Scientist: The target is a RidA family protein from Gammaproteobacteria: MAIEKKTYRSGPYQEFFAQGTLVWNILYMSGQIGIDQDGNIPADIADQMKIAYTNLQDVLAQFGADMSNIVDETYFVTDMSEFMDNAEDVYGVREAAYGSNPEVCQTLVQVLALADPNLKIEIKCTAHL

The starting binder is a nanobody, numbered sequentially rather than by an antibody scheme: QVQLQESGGGLVQPGGSLRLSCAASGSISIKYIMGWYRQTPGNQRELVATISSLGTINYADSLKGRFTISRENAENTVYLQMNSLKPEDTAIYYCKYEVPVRPYVGVDYWGQGTQVTVSS

The two are predicted to dock like this:
């Protein structure tokens, strides 16, 4: 049986990528970053996270989903020391997005670079509908 | 790394035509957008035209009908045909090569620019 995919696309490079791909009840989403609708990237990592979570929620909404549908989350950061030094702000943003005690598997890793040198974090999630 | 070589600029009288070319070499991506931007002193670079590896073309609204972008797929080369040139078209024309990485993120490479001067 062929796998049926339902996709959502947006952005200036949308012809090359899907933002979300739904197969059965599993929603695979492209990693989200802190670029706002005007193309601005805030300097502060927590502000980038706020935008990334807003962008994630927008993709989820296209499939009738919300943050409670997320089961797996990966943080890719460019500076682990900066992330840890701002832990209160970073985890405050996460709590605002999910609420307390989210049932979400999480990985946090440092990478050498993200696709833009001003990016400090990318958030990759998978959801179940 | 991508290297860009621009050519075809120069001096032309009003009403004339020029054809710019930009050849990309190096680590050529399957997914790309190539295009032309122009800049006058004291101003930001502005879009002229783009063409993607999938064939999608975009023009700046003010230049529609006078400029045509095209691509030679086998040569990784894009052309800008500029007709009915006006003095306000005088600018440095830059080739840009974009490698999309995600829906909102790409890696940009710029050429050195080629001067186009329209004067009688």

Where do they meet?

Colleague: On a largely loop-built target surface with a helical stretch at Glu15 and Phe16. The binder's CDR1 lies against Tyr13 and Phe16, and CDR2 against Glu15 and Phe16. CDR3 reaches across Ser10 to Tyr13, Phe17 and Gln19, and on to Ile33, Ile35, Ala115 and Glu122. Every structure and effect on binding here comes from computation, not experiment.

Scientist: Take S52I in CDR2. Is it an improvement or a regression over the starting design?

Colleague: A large predicted regression. The binder's Ser52 hydrogen-bonds to the target's Glu15, whereas the isoleucine variant has no reliable pose. Putting a branched hydrocarbon beside a carboxylate, in place of a hydroxyl, probably removes an anchor and crowds the site.

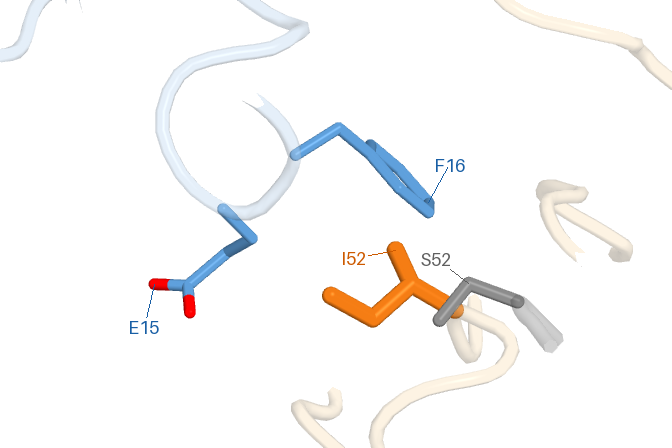
S52I beside the target's Glu15 and Phe16, with the old side chain gray, the new one orange and target residues blue. Each close-up shows one of several predicted models, with close polar atoms joined by dashes; the text counts only contacts that most of the models share.

Scientist: What is the impact of I33T, in the binder's CDR1?

Colleague: Predicted binding strength falls sharply. The binder's Ile33 rests against the target's Tyr13 and Phe16, and with threonine the complex cannot be modelled with confidence. Threonine keeps the branching but is shorter and polar, which likely suits those aromatic rings poorly.

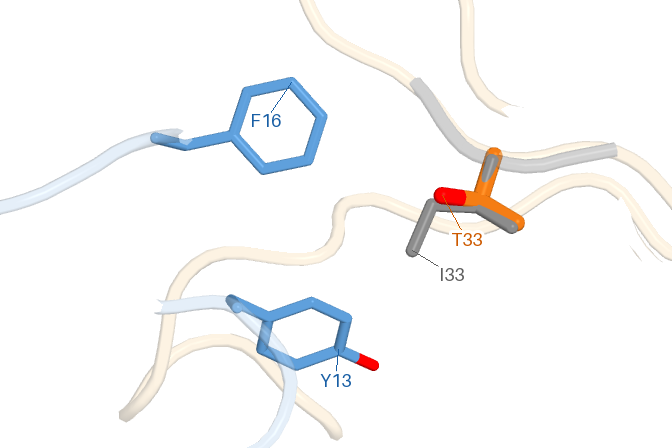
I33T overlaid on the earlier design's pose, with the target's Tyr13 and Phe16.

Scientist: What does R102W in CDR3 mean for target engagement?

Colleague: Much weaker engagement is expected. The binder's Arg102 lies against the target's Ile33 and forms a salt bridge with Glu122. Tryptophan yields no trustworthy pose. It lacks the charge, and its rigid rings may not fit where a flexible chain does; this step cannot separate those effects.

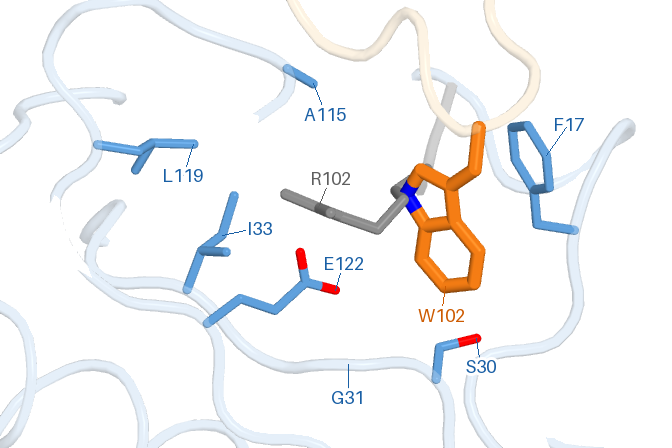
R102W overlaid on the earlier design's pose, with target residues including Phe17, Ile33, Ala115 and Glu122.

Scientist: Is I33S in the binder an improvement or a regression?

Colleague: A large regression in the prediction, again without a dependable pose. Serine offers even less surface than threonine to the target's Tyr13 and Phe16. Together, the two results suggest that this position needs hydrophobic bulk. The starting design remains the current lead.

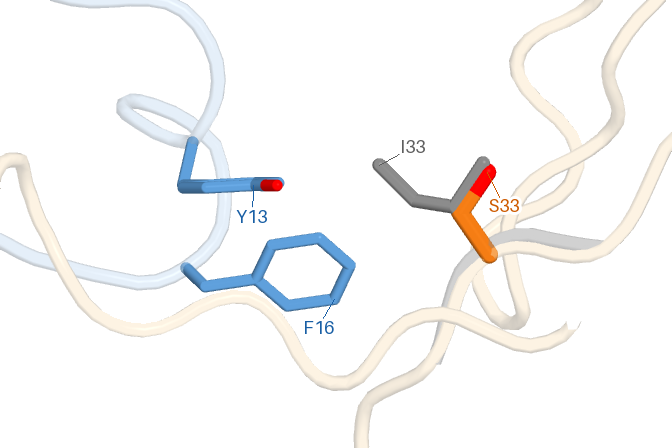
I33S overlaid on the earlier design's pose, with the target's Tyr13 and Phe16.

Scientist: How does V105I in CDR3 affect binding strength?

Colleague: Predicted strength increases, and this variant becomes the current lead. The binder's Val105 touches the target's Ile35, while Ile105 settles against the target's Ile33. The binder's Arg102 meanwhile shifts its packing from that Ile33 to Ala115. The extra carbon plausibly lets the loop fit this nonpolar patch more closely.

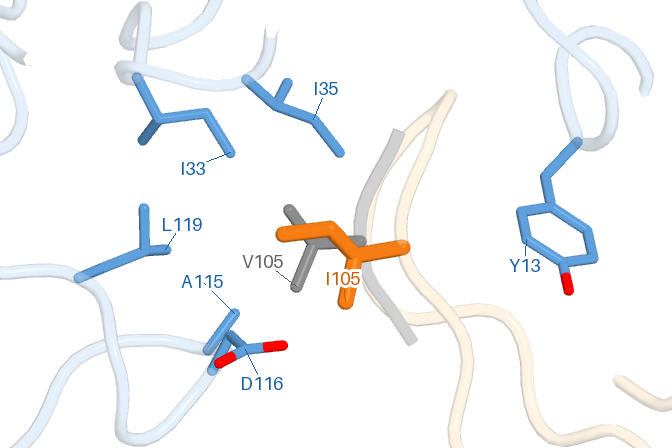
V105I with target residues including Ile33, Ile35 and Ala115.

Scientist: With Ile105 in place, what follows for engagement from K31Q in CDR1?

Colleague: Probably no change, so the model keeps the current lead. Lysine and glutamine at binder position 31 both lean on the target's Phe16. That contact seems to use the carbon stem they share, with little need for the positive charge.

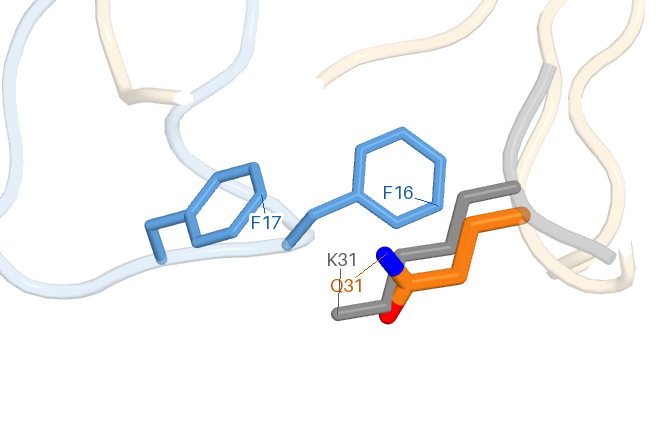
K31Q with the target's Phe16 and Phe17.

Scientist: Is L54M in CDR2 a gain or a loss?

Colleague: Neither; it is predicted to perform on par, and leucine stays. The binder's Leu54 sits against the target's Glu15 and Phe16, as does methionine. Similar in size and both nonpolar, they apparently cover this surface equally well.

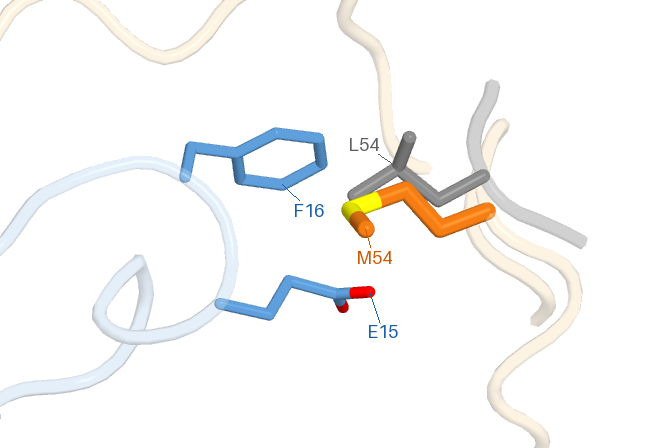
L54M with the target's Glu15 and Phe16.

Scientist: What is the impact of V101L in CDR3?

Colleague: Computed binding strength is essentially unaffected. In the current lead, the binder's Val101 only grazes the target's Phe17 and Ala115. Leucine reaches far enough to pack against Ala115, but that closer contact brings no clear benefit, so valine is retained.

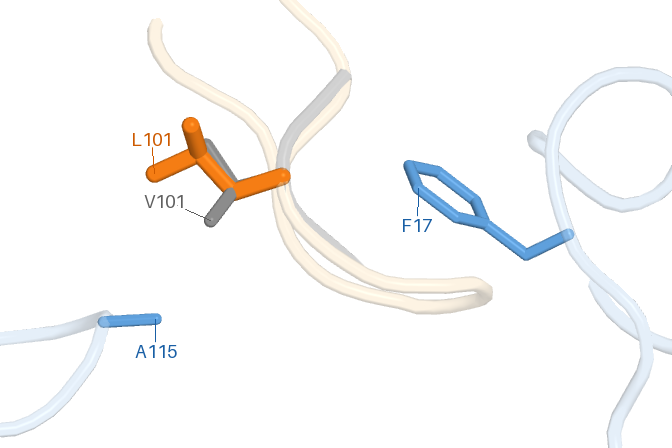
V101L with the target's Phe17 and Ala115.

Scientist: And the consequence of Y32W in CDR1 for engagement?

Colleague: No real change is expected, and the substitution is not kept. The binder's Tyr32 scarcely reaches the target's Phe16, and tryptophan does no more. A larger ring presumably adds little from the fringe of the interface.

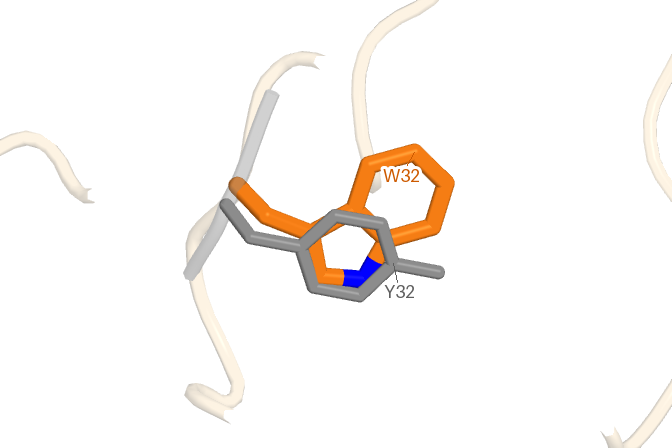
Y32W, with no target residue near enough to be drawn.

Scientist: Does S53D in CDR2 improve on the current lead or fall behind it?

Colleague: It falls behind in the prediction. Serine and aspartate at binder position 53 both just brush the target's Phe16, so the contacts do not explain the loss. One possibility is that the new negative charge is unwelcome where CDR2 meets the target's Glu15.

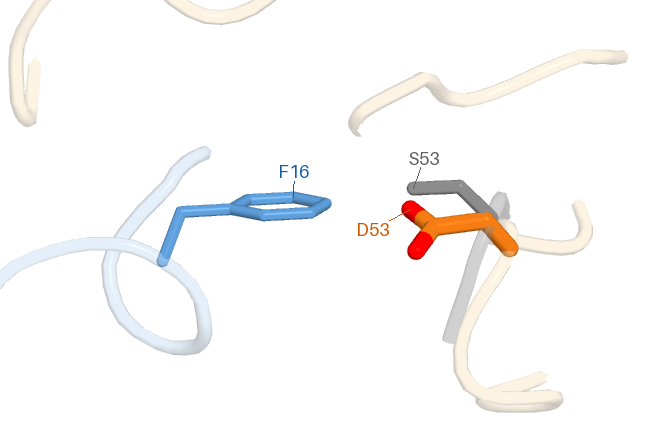
S53D with the target's Phe16.

Scientist: What does G106A in CDR3 do to binding strength?

Colleague: Modelled strength decreases, so glycine stays. The binder's Gly106 hardly meets the target's Tyr13. Alanine does pack against that ring, but the binder's Arg102 loses its packing with the target's Ala115. The methyl group may nudge the loop or restrict a backbone shape that glycine allows, offsetting the added contact.

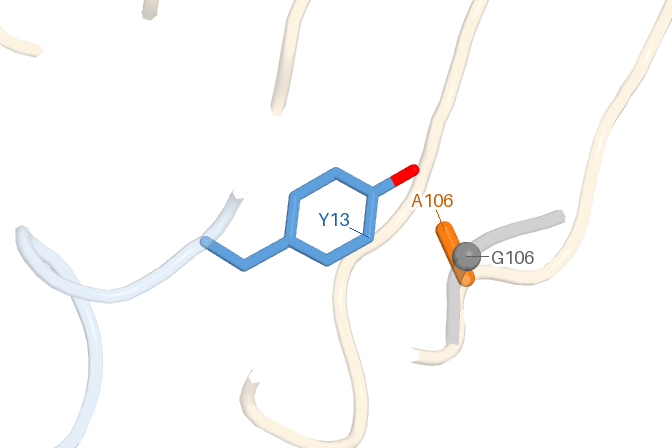
G106A with the target's Tyr13.

Scientist: How would I105P affect engagement?

Colleague: It is predicted to be far weaker. The binder's Ile105 rests on the target's Ile33, and the proline variant cannot be placed with any certainty. Proline is nonpolar too, but it has less reach, lacks a backbone NH and locks the chain, which probably distorts CDR3.

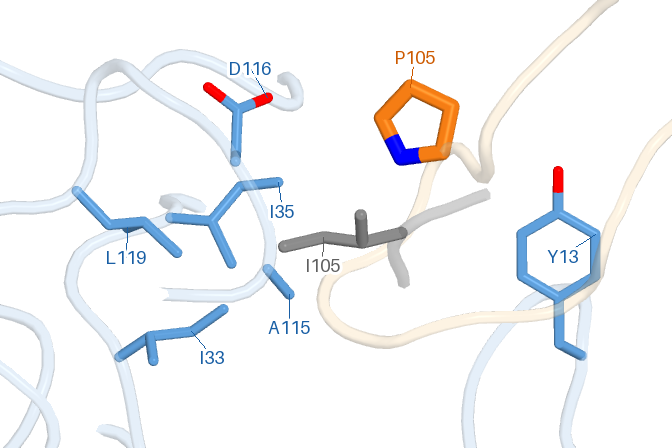
I105P overlaid on the earlier design's pose, with target residues including Ile33, Ile35 and Ala115.

Scientist: Is V101I an improvement or a regression?

Colleague: Neither; the prediction is level with the current lead, which stands. Like valine, isoleucine at binder position 101 only skims the target's Phe17 and Ala115. With leucine also neutral, this position seems indifferent among these aliphatic side chains.

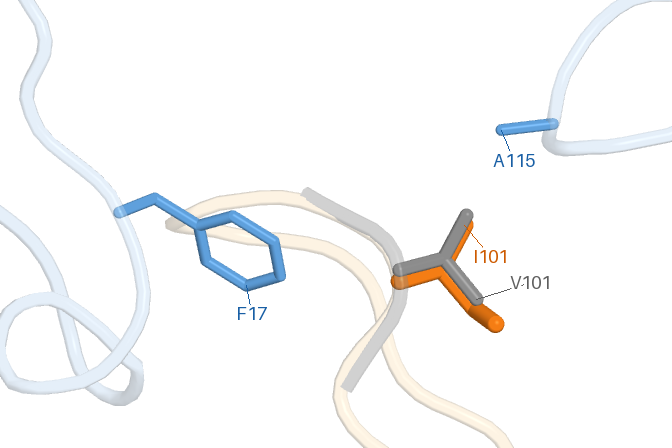
V101I with the target's Phe17 and Ala115.

Scientist: What is the impact of R102S on binding strength?

Colleague: Predicted strength increases, making this the current lead. The binder gives up Arg102's salt bridge with the target's Glu122, its hydrogen bond to the Gly31 backbone and its packing on Ala115. Serine merely brushes the target's Tyr13 and Phe17.

The gains are next door. The binder's Pro103 now meets the target's Ser30. The binder's Tyr104 drops its hydrogen bonds to the target's Ser10 and Gly11 backbone, and instead packs against and hydrogen-bonds to Gln19. A small residue seems to let the loop reseat, outweighing the salt bridge. That suggests tryptophan's trouble is more its bulk than its lack of charge.

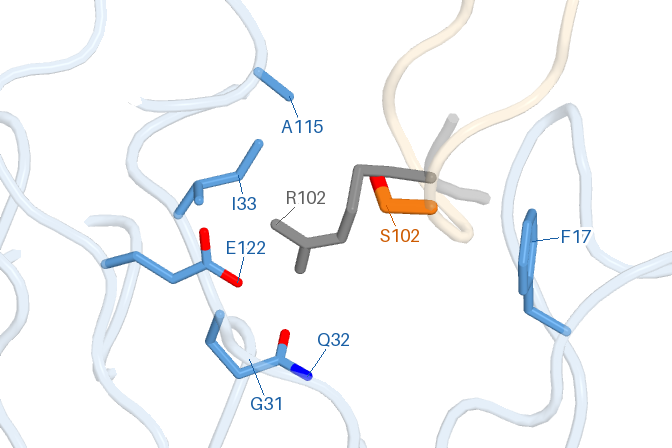
R102S with target residues including Phe17, Gly31, Ala115 and Glu122.

Scientist: From there, what does S102A mean for engagement?

Colleague: Weaker engagement is expected, so serine stays. Alanine makes the same faint contact with the target's Tyr13 and Phe17, yet the neighboring changes reverse. The binder's Pro103 leaves the target's Ser30, and its Tyr104 returns from Gln19 to Ser10 and Gly11. Small size alone is apparently not enough. The hydroxyl may favor the reseated loop, though it shows no hydrogen bond to the target.

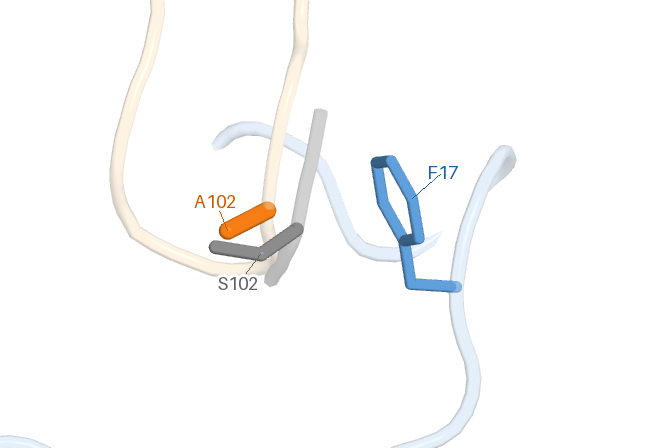
S102A with the target's Phe17.

Scientist: Is Y104N in CDR3 a gain or a loss against the current lead?

Colleague: A predicted gain, and it is carried forward. In the Ser102 design, the binder's Tyr104 hydrogen-bonds to the target's Gln19 and Gln32 and packs against them, Ile33 and Ile35. Asparagine keeps the bonds to both glutamines, adds one to the target's Gly31 backbone, and retains only the Ile33 packing. The binder's Glu98 also gains packing against the target's Tyr13. A compact amide, able to donate and accept hydrogen bonds, seems to suit this polar spot better than a large ring.

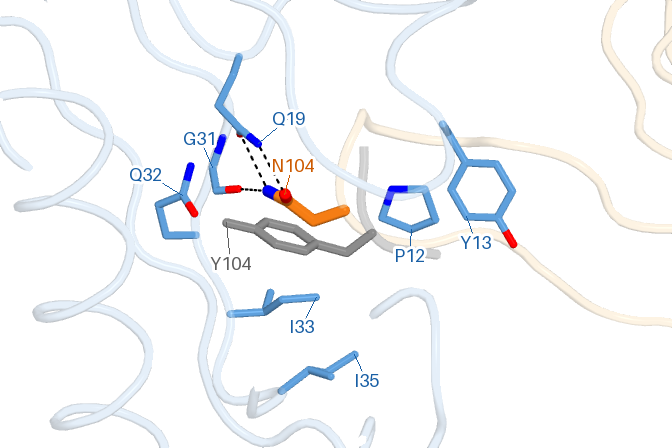
Y104N with target residues including Gln19, Gly31, Gln32 and Ile33.

Scientist: With Asn104 in place, how does S102L affect binding strength?

Colleague: Computed strength decreases, and serine is kept. Leucine adds only glancing contacts with the target's Ile33 and Glu122. The binder's Ile105 picks up the target's Asp116, but its Asn104 loses the hydrogen bonds to Gln19, Gln32 and the Gly31 backbone. A larger nonpolar side chain likely unsettles the loop that holds asparagine in place.

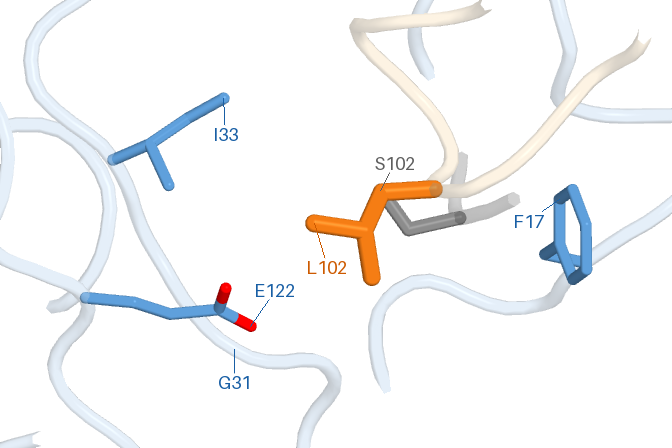
S102L with the target's Phe17, Gly31, Ile33 and Glu122.

Scientist: Which design comes out best overall?

Colleague: The one carrying V105I, R102S and Y104N, all in CDR3. It is predicted to bind far better than the start, with moderate confidence in the modelled interface. Its sequence is: QVQLQESGGGLVQPGGSLRLSCAASGSISIKYIMGWYRQTPGNQRELVATISSLGTINYADSLKGRFTISRENAENTVYLQMNSLKPEDTAIYYCKYEVPVSPNIGVDYWGQGTQVTVSS

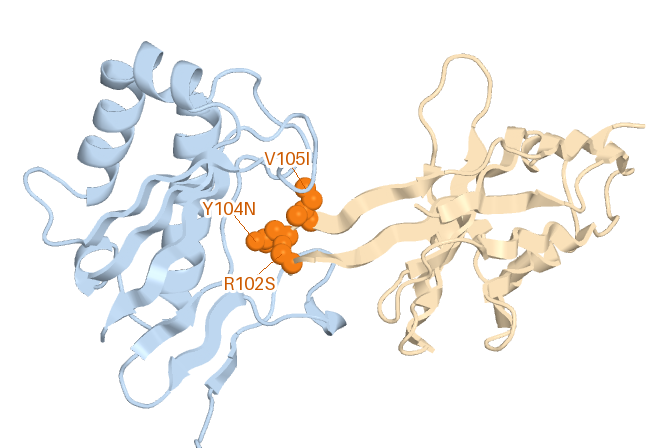
The whole final complex, with the target pale blue, the binder pale orange and side chains that differ from the start as orange spheres.

Scientist: So what does this target want from a binder?

Colleague: The predictions favor hydrophobic cover for the target's Tyr13 and Phe16, notably from the binder's Ile33, and a small hydrogen-bonding Ser52 facing the target's Glu15. The binder's Thr56 also bonds to Glu15, Glu98 and the Pro103 backbone bond to Tyr13, and Pro100 lies against the aromatic cluster, though those binder positions are untested.

In CDR3, they favor a small polar serine at 102, a compact amide at 104 for the target's Gln19, Gly31 and Gln32, and isoleucine at 105 against the target's Ile33 and Ala115. Binder positions 31, 32, 54 and 101 tolerate the similar residues tried, without predicted gain.

They disfavor small polar residues at binder position 33, isoleucine at 52, aspartate at 53, tryptophan, leucine or alanine at 102, proline at 105 and alanine at 106. Above all, they favor CDR3 side chains that let their neighbors sit well, even at the price of a salt bridge.